Biochemist: What surface does this nanobody cover on its target, the type I-B CRISPR-associated protein Cas8b/Csh1 from Thermoplasmata? Both chains are numbered sequentially, without antibody numbering.

Target: MEKQESRIESVKKFLDEYSVAFDAPAKKAVFLTGVLTKFLLDIQYVNRGSTPFRTKLHGLKLDEIRVKKLLPEIIEKLREYKSGYPWLEEITSQYLIEADNSGWNLSKDEISYYFTLGLNLGGIFKEKEENNEERGEEK

Starting nanobody: EVQLVESGGGLVQAGGSLRLSCVASGITLSKNPMAWYRQPPGNERDWVATIYRDDTVYADSVKGRFTVSRDNAKNTLYLQMNSLEPEDTATYYCWDFPNEIWGQGTLVTVSS

Modelled complex:
Amino acid sequence: MEKQESRIESVKKFLDEYSVAFDAPAKKAVFLTGVLTKFLLDIQYVNRGSTPFRTKLHGLKLDEIRVKKLLPEIIEKLREYKSGYPWLEEITSQYLIEADNSGWNLSKDEISYYFTLGLNLGGIFKEKEENNEERGEEK
Amino acid sequence: EVQLVESGGGLVQAGGSLRLSCVASGITLSKNPMAWYRQPPGNERDWVATIYRDDTVYADSVKGRFTVSRDNAKNTLYLQMNSLEPEDTATYYCWDFPNEIWGQGTLVTVSS
Repeated sequence: MEKQESRIESVKKFLDEYSVAFDAPAKKAVFLTGVLTKFLLDIQYVNRGSTPFRTKLHGLKLDEIRVKKLLPEIIEKLREYKSGYPWLEEITSQYLIEADNSGWNLSKDEISYYFTLGLNLGGIFKEKEENNEERGEEK
Repeated sequence: EVQLVESGGGLVQAGGSLRLSCVASGITLSKNPMAWYRQPPGNERDWVATIYRDDTVYADSVKGRFTVSRDNAKNTLYLQMNSLEPEDTATYYCWDFPNEIWGQGTLVTVSS
């Protein structure tokens, strides 16, 4: 399977399919930052049996400034586990730039909503782990 | 006019099993992301699991114990809960994106 191309297209297809919900670059950027956070939390859990980054996030309402600081921190933390998702990091950064150019115009509640949405749905964009059906498909 | 109706909750001893159902009307379950959430007494709602098409993902606290499935012919989402612990005590809700519809919930009480 074409993993990297399929994953990029899967994300773009999802955002397009639900374009009413993702009608601004800032919404996409915050959502994808949440997806990256989910990926980090999963790696932390596998490596440590706990998710210290989740504790850092607990109870906080995010705003524009915190989201912008959060993305590079997530990337750095992923590298501590010798991990990274360059395809998703690049797309997320592109939407952040677009959001800055057009103005965020999102409330803290909207930012929290899209971040949490990315956190809770983000797993749908990961590679399936050891859930191998036969690769031969029925015809 | 989307509606989600949860059922199957009840009282169960620790270590036991329970199967929750969420019947949908006004939407076709096989297309949208759907999720289970739970709200422990006196606490906020916590995410439990998400299903989208054939992909399922679980919160760390329930991995290996809970399984999400759906029956498209019955337009029903299921949550099979095994090895239940007192900490699983909560009202369980199903939810769909993008409509953001919540059901009324079904209470699960796990006794020690």

Structural biologist: A largely helical patch, with hydrophobic F14, Y18, L117, L121 and I124 alongside charged E17 and K38. Every structure and binding outcome here is computed, and none is measured.

Biochemist: How does predicted affinity change with the binder swap F97I?

Structural biologist: It falls sharply. In CDR3, F97 lies against the target's F14, Y18, A21, F22 and L117, whereas the mutant has no reliable pose. Branched isoleucine probably fits that hollow poorly.

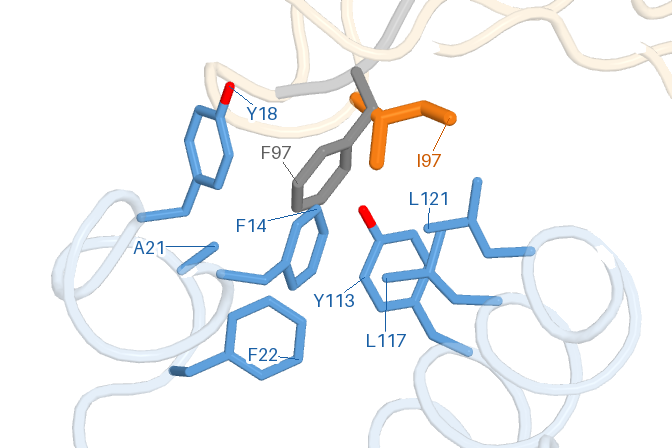
F97I near target F14, Y18 and L117, with old side chains gray, new ones orange and target residues blue. In every panel, a dashed line is a polar contact in that particular model; the description keeps to bonds found in a majority of the models.

Biochemist: Is F97Y tolerated?

Structural biologist: No, much of the predicted affinity is lost, and the binder cannot be placed with confidence. The added hydroxyl may be unwelcome among hydrophobic neighbors.

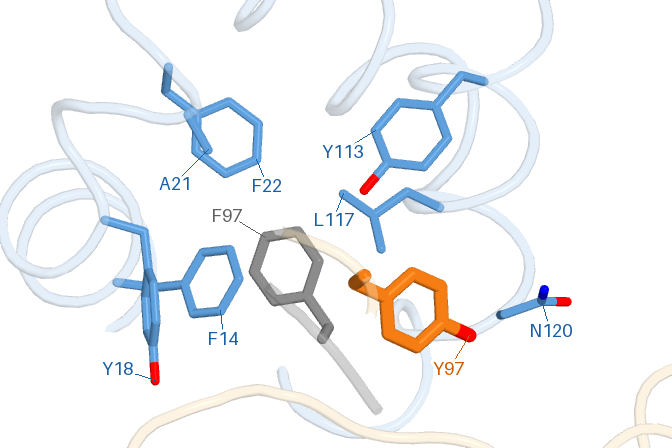
F97Y near target Y18, F22 and L117.

Biochemist: Does N32D/P98M/E100D weaken or strengthen the grip?

Structural biologist: It weakens it, in the prediction. M98 adds contact with the target's L117, but D32 in CDR1 loses the hydrogen bond to Y18, and the shorter D100 loses the one to Y113. No single swap can be blamed.

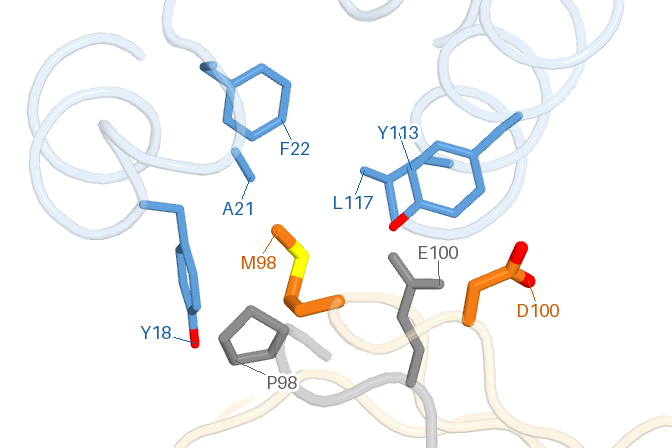
P98M/E100D near target Y18, Y113 and L117.

Biochemist: Does Y52V gain or lose affinity?

Structural biologist: It is predicted to lose heavily, with no dependable pose. Y52 in CDR2 rests on the target's F14 and I124 and hydrogen-bonds to E17. Valine presumably lacks the reach.

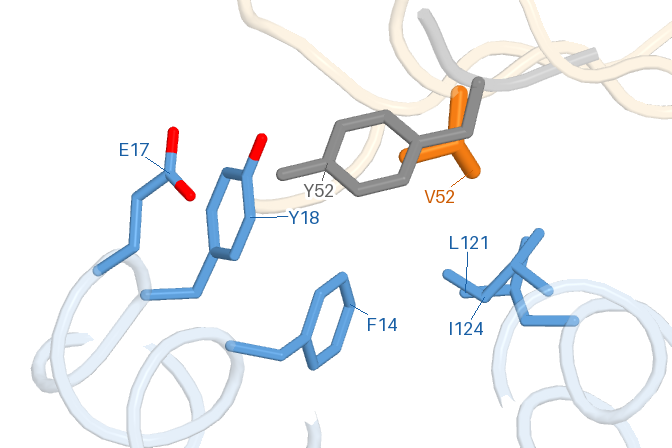
Y52V near target F14, E17 and I124.

Biochemist: True or false: Y52D/R53G/F97D binds less tightly.

Structural biologist: True, far less tightly by prediction, and its placement is uncertain. Two aromatic rings give way to acids, and R53's salt bridge to target E17 is removed. Any of these could be costly.

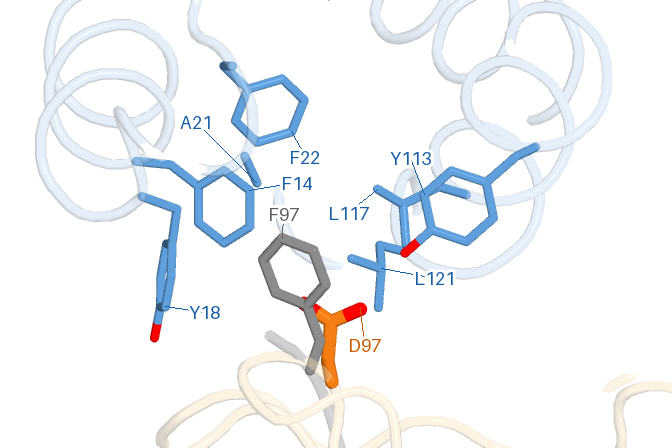
F97D laid onto the earlier design's pose, near target F14, Y18 and L117.

Biochemist: After R53K/D55R, is binding more or less avid?

Structural biologist: Apparently neither; modelled binding looks unchanged. The CDR2 salt bridges to target E17 and K128 disappear, but R55 leans on I124 and hydrogen-bonds to the backbone of G123, I124 and K126, perhaps compensating.

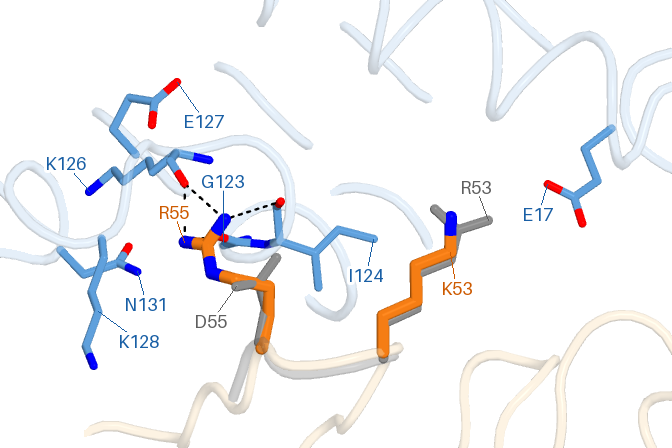
R53K/D55R near target E17, I124 and K128.

Biochemist: What does Y52T do to affinity?

Structural biologist: Predicted affinity falls. Threonine only grazes the target's F14 and Y18, and the bond to E17 is gone. The binder shifts, losing CDR1's hydrogen bonds to Y18, which again suggests that length matters here.

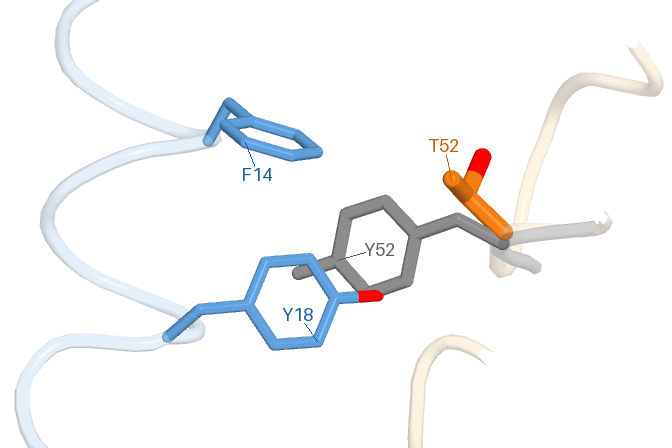
Y52T near target F14 and Y18, with the old binder laid onto the new pose.

Biochemist: Is Y58E/F97L tolerated?

Structural biologist: No, the predicted loss is large, and no convincing pose emerges. Y58 in CDR2 only brushes target K38, while F97 is well packed, but the pair cannot tell us which swap hurts.

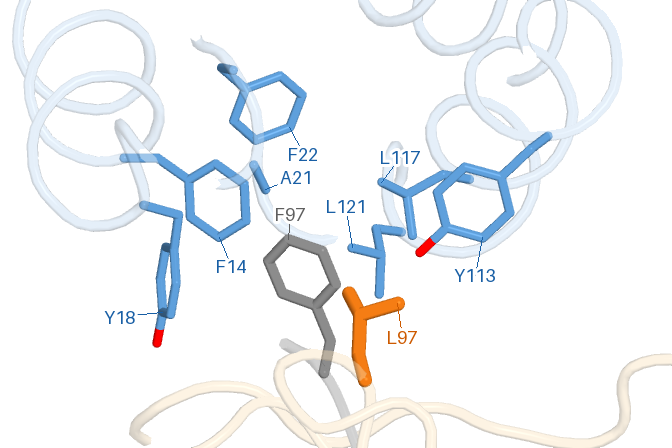
F97L laid onto the earlier design's pose, near target Y18, F22 and L117.

Biochemist: Does N32R/P33L loosen or tighten the hold?

Structural biologist: It tightens the predicted hold, making this the best design so far. R32 gives up the hydrogen bond to target Y18. L33 keeps proline's contacts with F14, Y18 and L121 and gains a backbone hydrogen bond to Y18, plausibly because leucine has the amide hydrogen that proline lacks. The pose also shifts, so the credit stays with the pair.

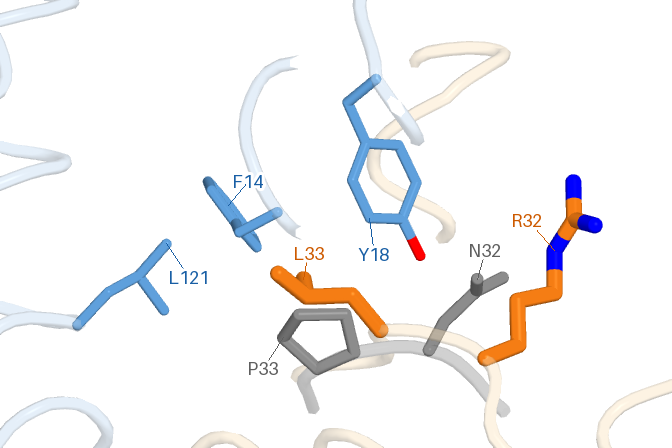
N32R/P33L near target F14, Y18 and L121.

Biochemist: On top of that, does D55K/V57D/F97L gain or lose affinity?

Structural biologist: It gains predicted affinity, and all three swaps carry forward. The binder shifts, D57 in CDR2 forms a salt bridge with target K38, and K55 stays against I124. L97 retains Y18 and L117 but leaves A21 and F22. So leucine can serve at 97 in this setting, though the new charge pair may be what helps.

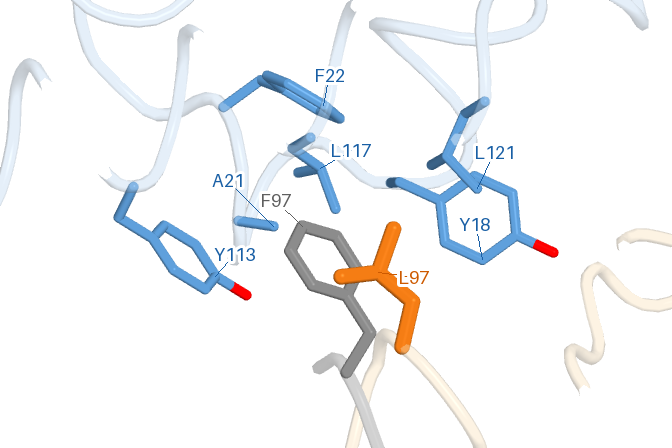
F97L near target Y18, A21, F22 and L117.

Biochemist: True or false: adding Y52K makes binding weaker.

Structural biologist: True, as modelled. Lysine still reaches the target's F14, Y18 and I124 and pairs with E17, but the binder's R53 loses its own bridge to E17. Length and charge seem not to replace the ring.

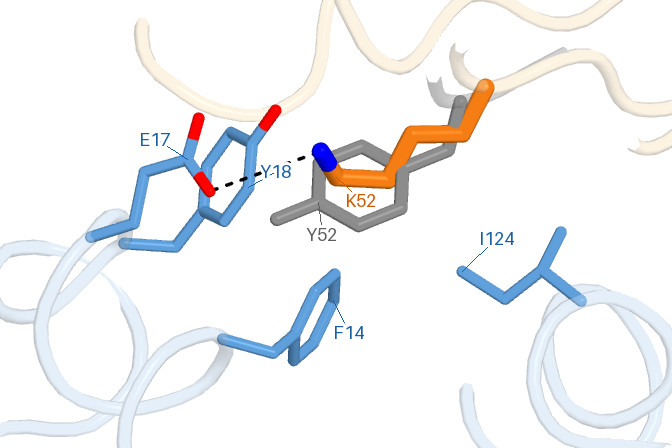
Y52K near target F14, E17 and I124.

Biochemist: Is binding more or less avid after D57Y?

Structural biologist: Much less avid, the prediction suggests. Tyrosine lies on target G123 and I124 but forfeits the K38 salt bridge, and the pose shifts, trimming the contacts of Y52 and K55. Lost charge, added bulk or both may be responsible.

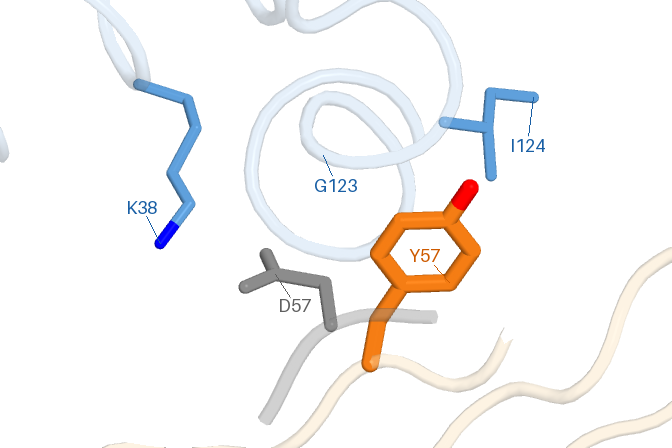
D57Y near target K38, G123 and I124.

Biochemist: How does affinity respond to P98K?

Structural biologist: Predicted affinity rises, and this becomes the best design so far. Lysine rests on target Y18 as proline does, while the binder shifts and L97 reaches F14. Removing proline may let CDR3 settle, but the contacts alone do not explain the gain.

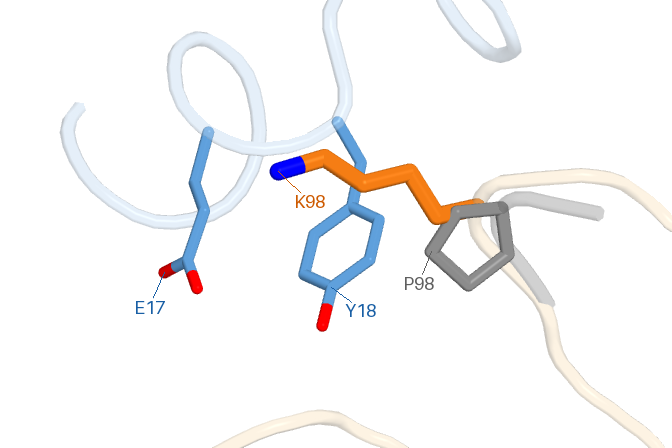
P98K near target E17 and Y18.

Biochemist: Is T28I/T56I/E100M tolerated?

Structural biologist: Yes, with predicted affinity about the same, so it is not adopted. Positions 28 and 56 make no lasting target contact with either side chain. M100 trades the hydrogen bond to target Y113 for packing against V20, A21 and Y113, apparently an even exchange.

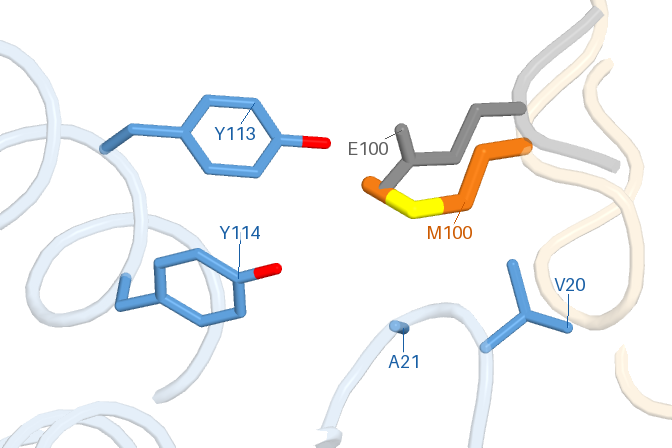
E100M near target V20, A21 and Y113.

Biochemist: Does T28I/R32N/T56I weaken or strengthen the grip?

Structural biologist: Neither; the computed grip is essentially unchanged. The isoleucines stay clear of the target, and N32, like arginine, only skims Y18. That hints that P33L is the useful half of the earlier CDR1 pair.

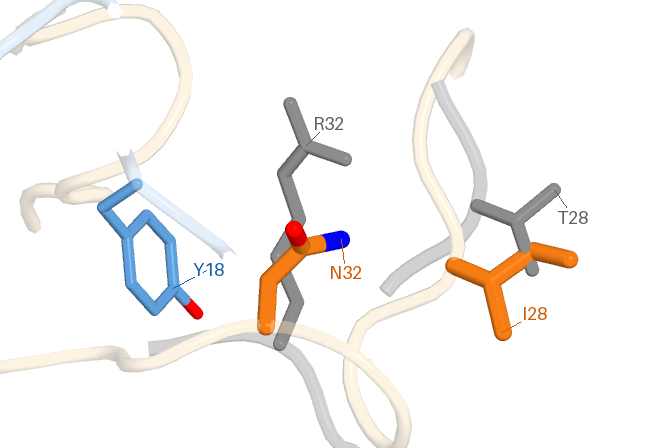
T28I/R32N, with target Y18 drawn.

Biochemist: Does L33F/L97A/E100Y gain or lose against the best design so far?

Structural biologist: It loses a great deal of predicted affinity and adopts a different pose. F33 touches target L117 instead of L121, A97 lets go of F14, and Y100 moves onto V20 and A21 without bonding to Y113. The hydrophobic center may no longer fit, though the swaps cannot be separated.

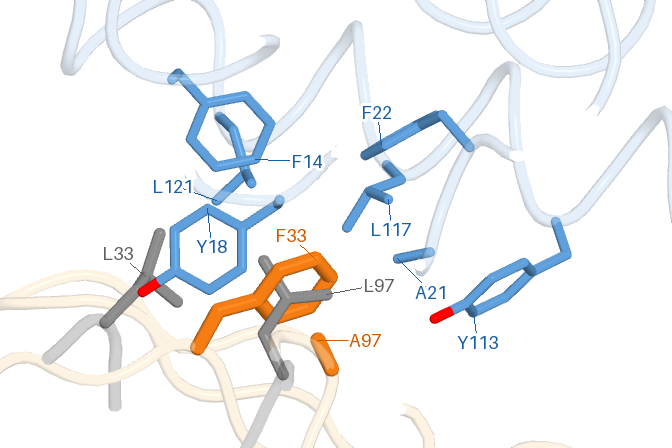
L33F/L97A near target F14, Y18, L117 and L121.

Biochemist: True or false: T56I/E100M binds less tightly.

Structural biologist: False; predicted binding is roughly equal. I56 has no steady partner, and M100 again replaces the Y113 hydrogen bond with packing. The binder's R53 loses its bridge to E17 without evident cost.

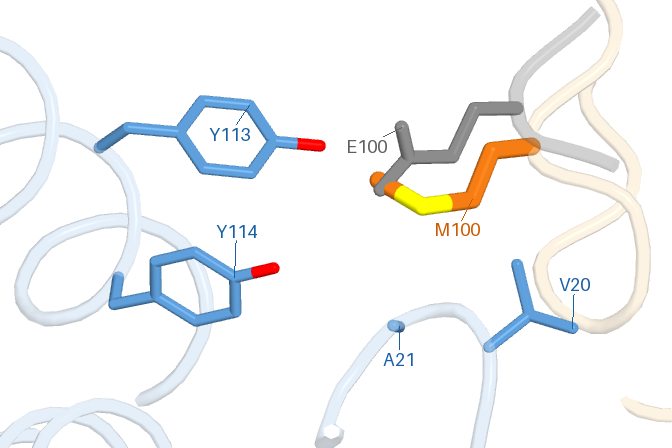
E100M near target V20, A21 and Y113.

Biochemist: Which design is best overall?

Structural biologist: The one carrying N32R/P33L/D55K/V57D/F97L/P98K. It is predicted to bind far better than the start, with a confidently modelled interface.

Final nanobody: EVQLVESGGGLVQAGGSLRLSCVASGITLSKRLMAWYRQPPGNERDWVATIYRDKTDYADSVKGRFTVSRDNAKNTLYLQMNSLEPEDTATYYCWDLKNEIWGQGTLVTVSS

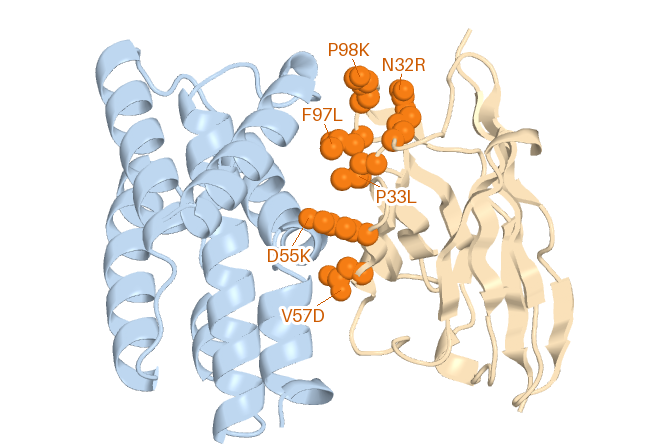
The final complex, with the target pale blue, the binder pale orange and side chains that differ from the start as orange spheres.

Biochemist: What does this target want from a binder?

Structural biologist: The predictions favor hydrophobic cover for its F14, Y18, L117 and L121, supplied by the binder's L33, T50, W95 and L97, with a backbone hydrogen bond from 33 to Y18. They favor tyrosine at 52, spanning F14 and I124 while bonding to E17, and lysine over proline at 98. Aspartate at 57 fares far better than tyrosine, although its K38 salt bridge is not a steady feature of the final model.

Binder positions 28, 32 and 56 look permissive, 55 accommodates a long basic side chain against I124, and 100 accepts glutamate or methionine. The predictions argue against small residues or lysine at 52, and against isoleucine or tyrosine at 97, where even leucine fares well only in the company of other swaps.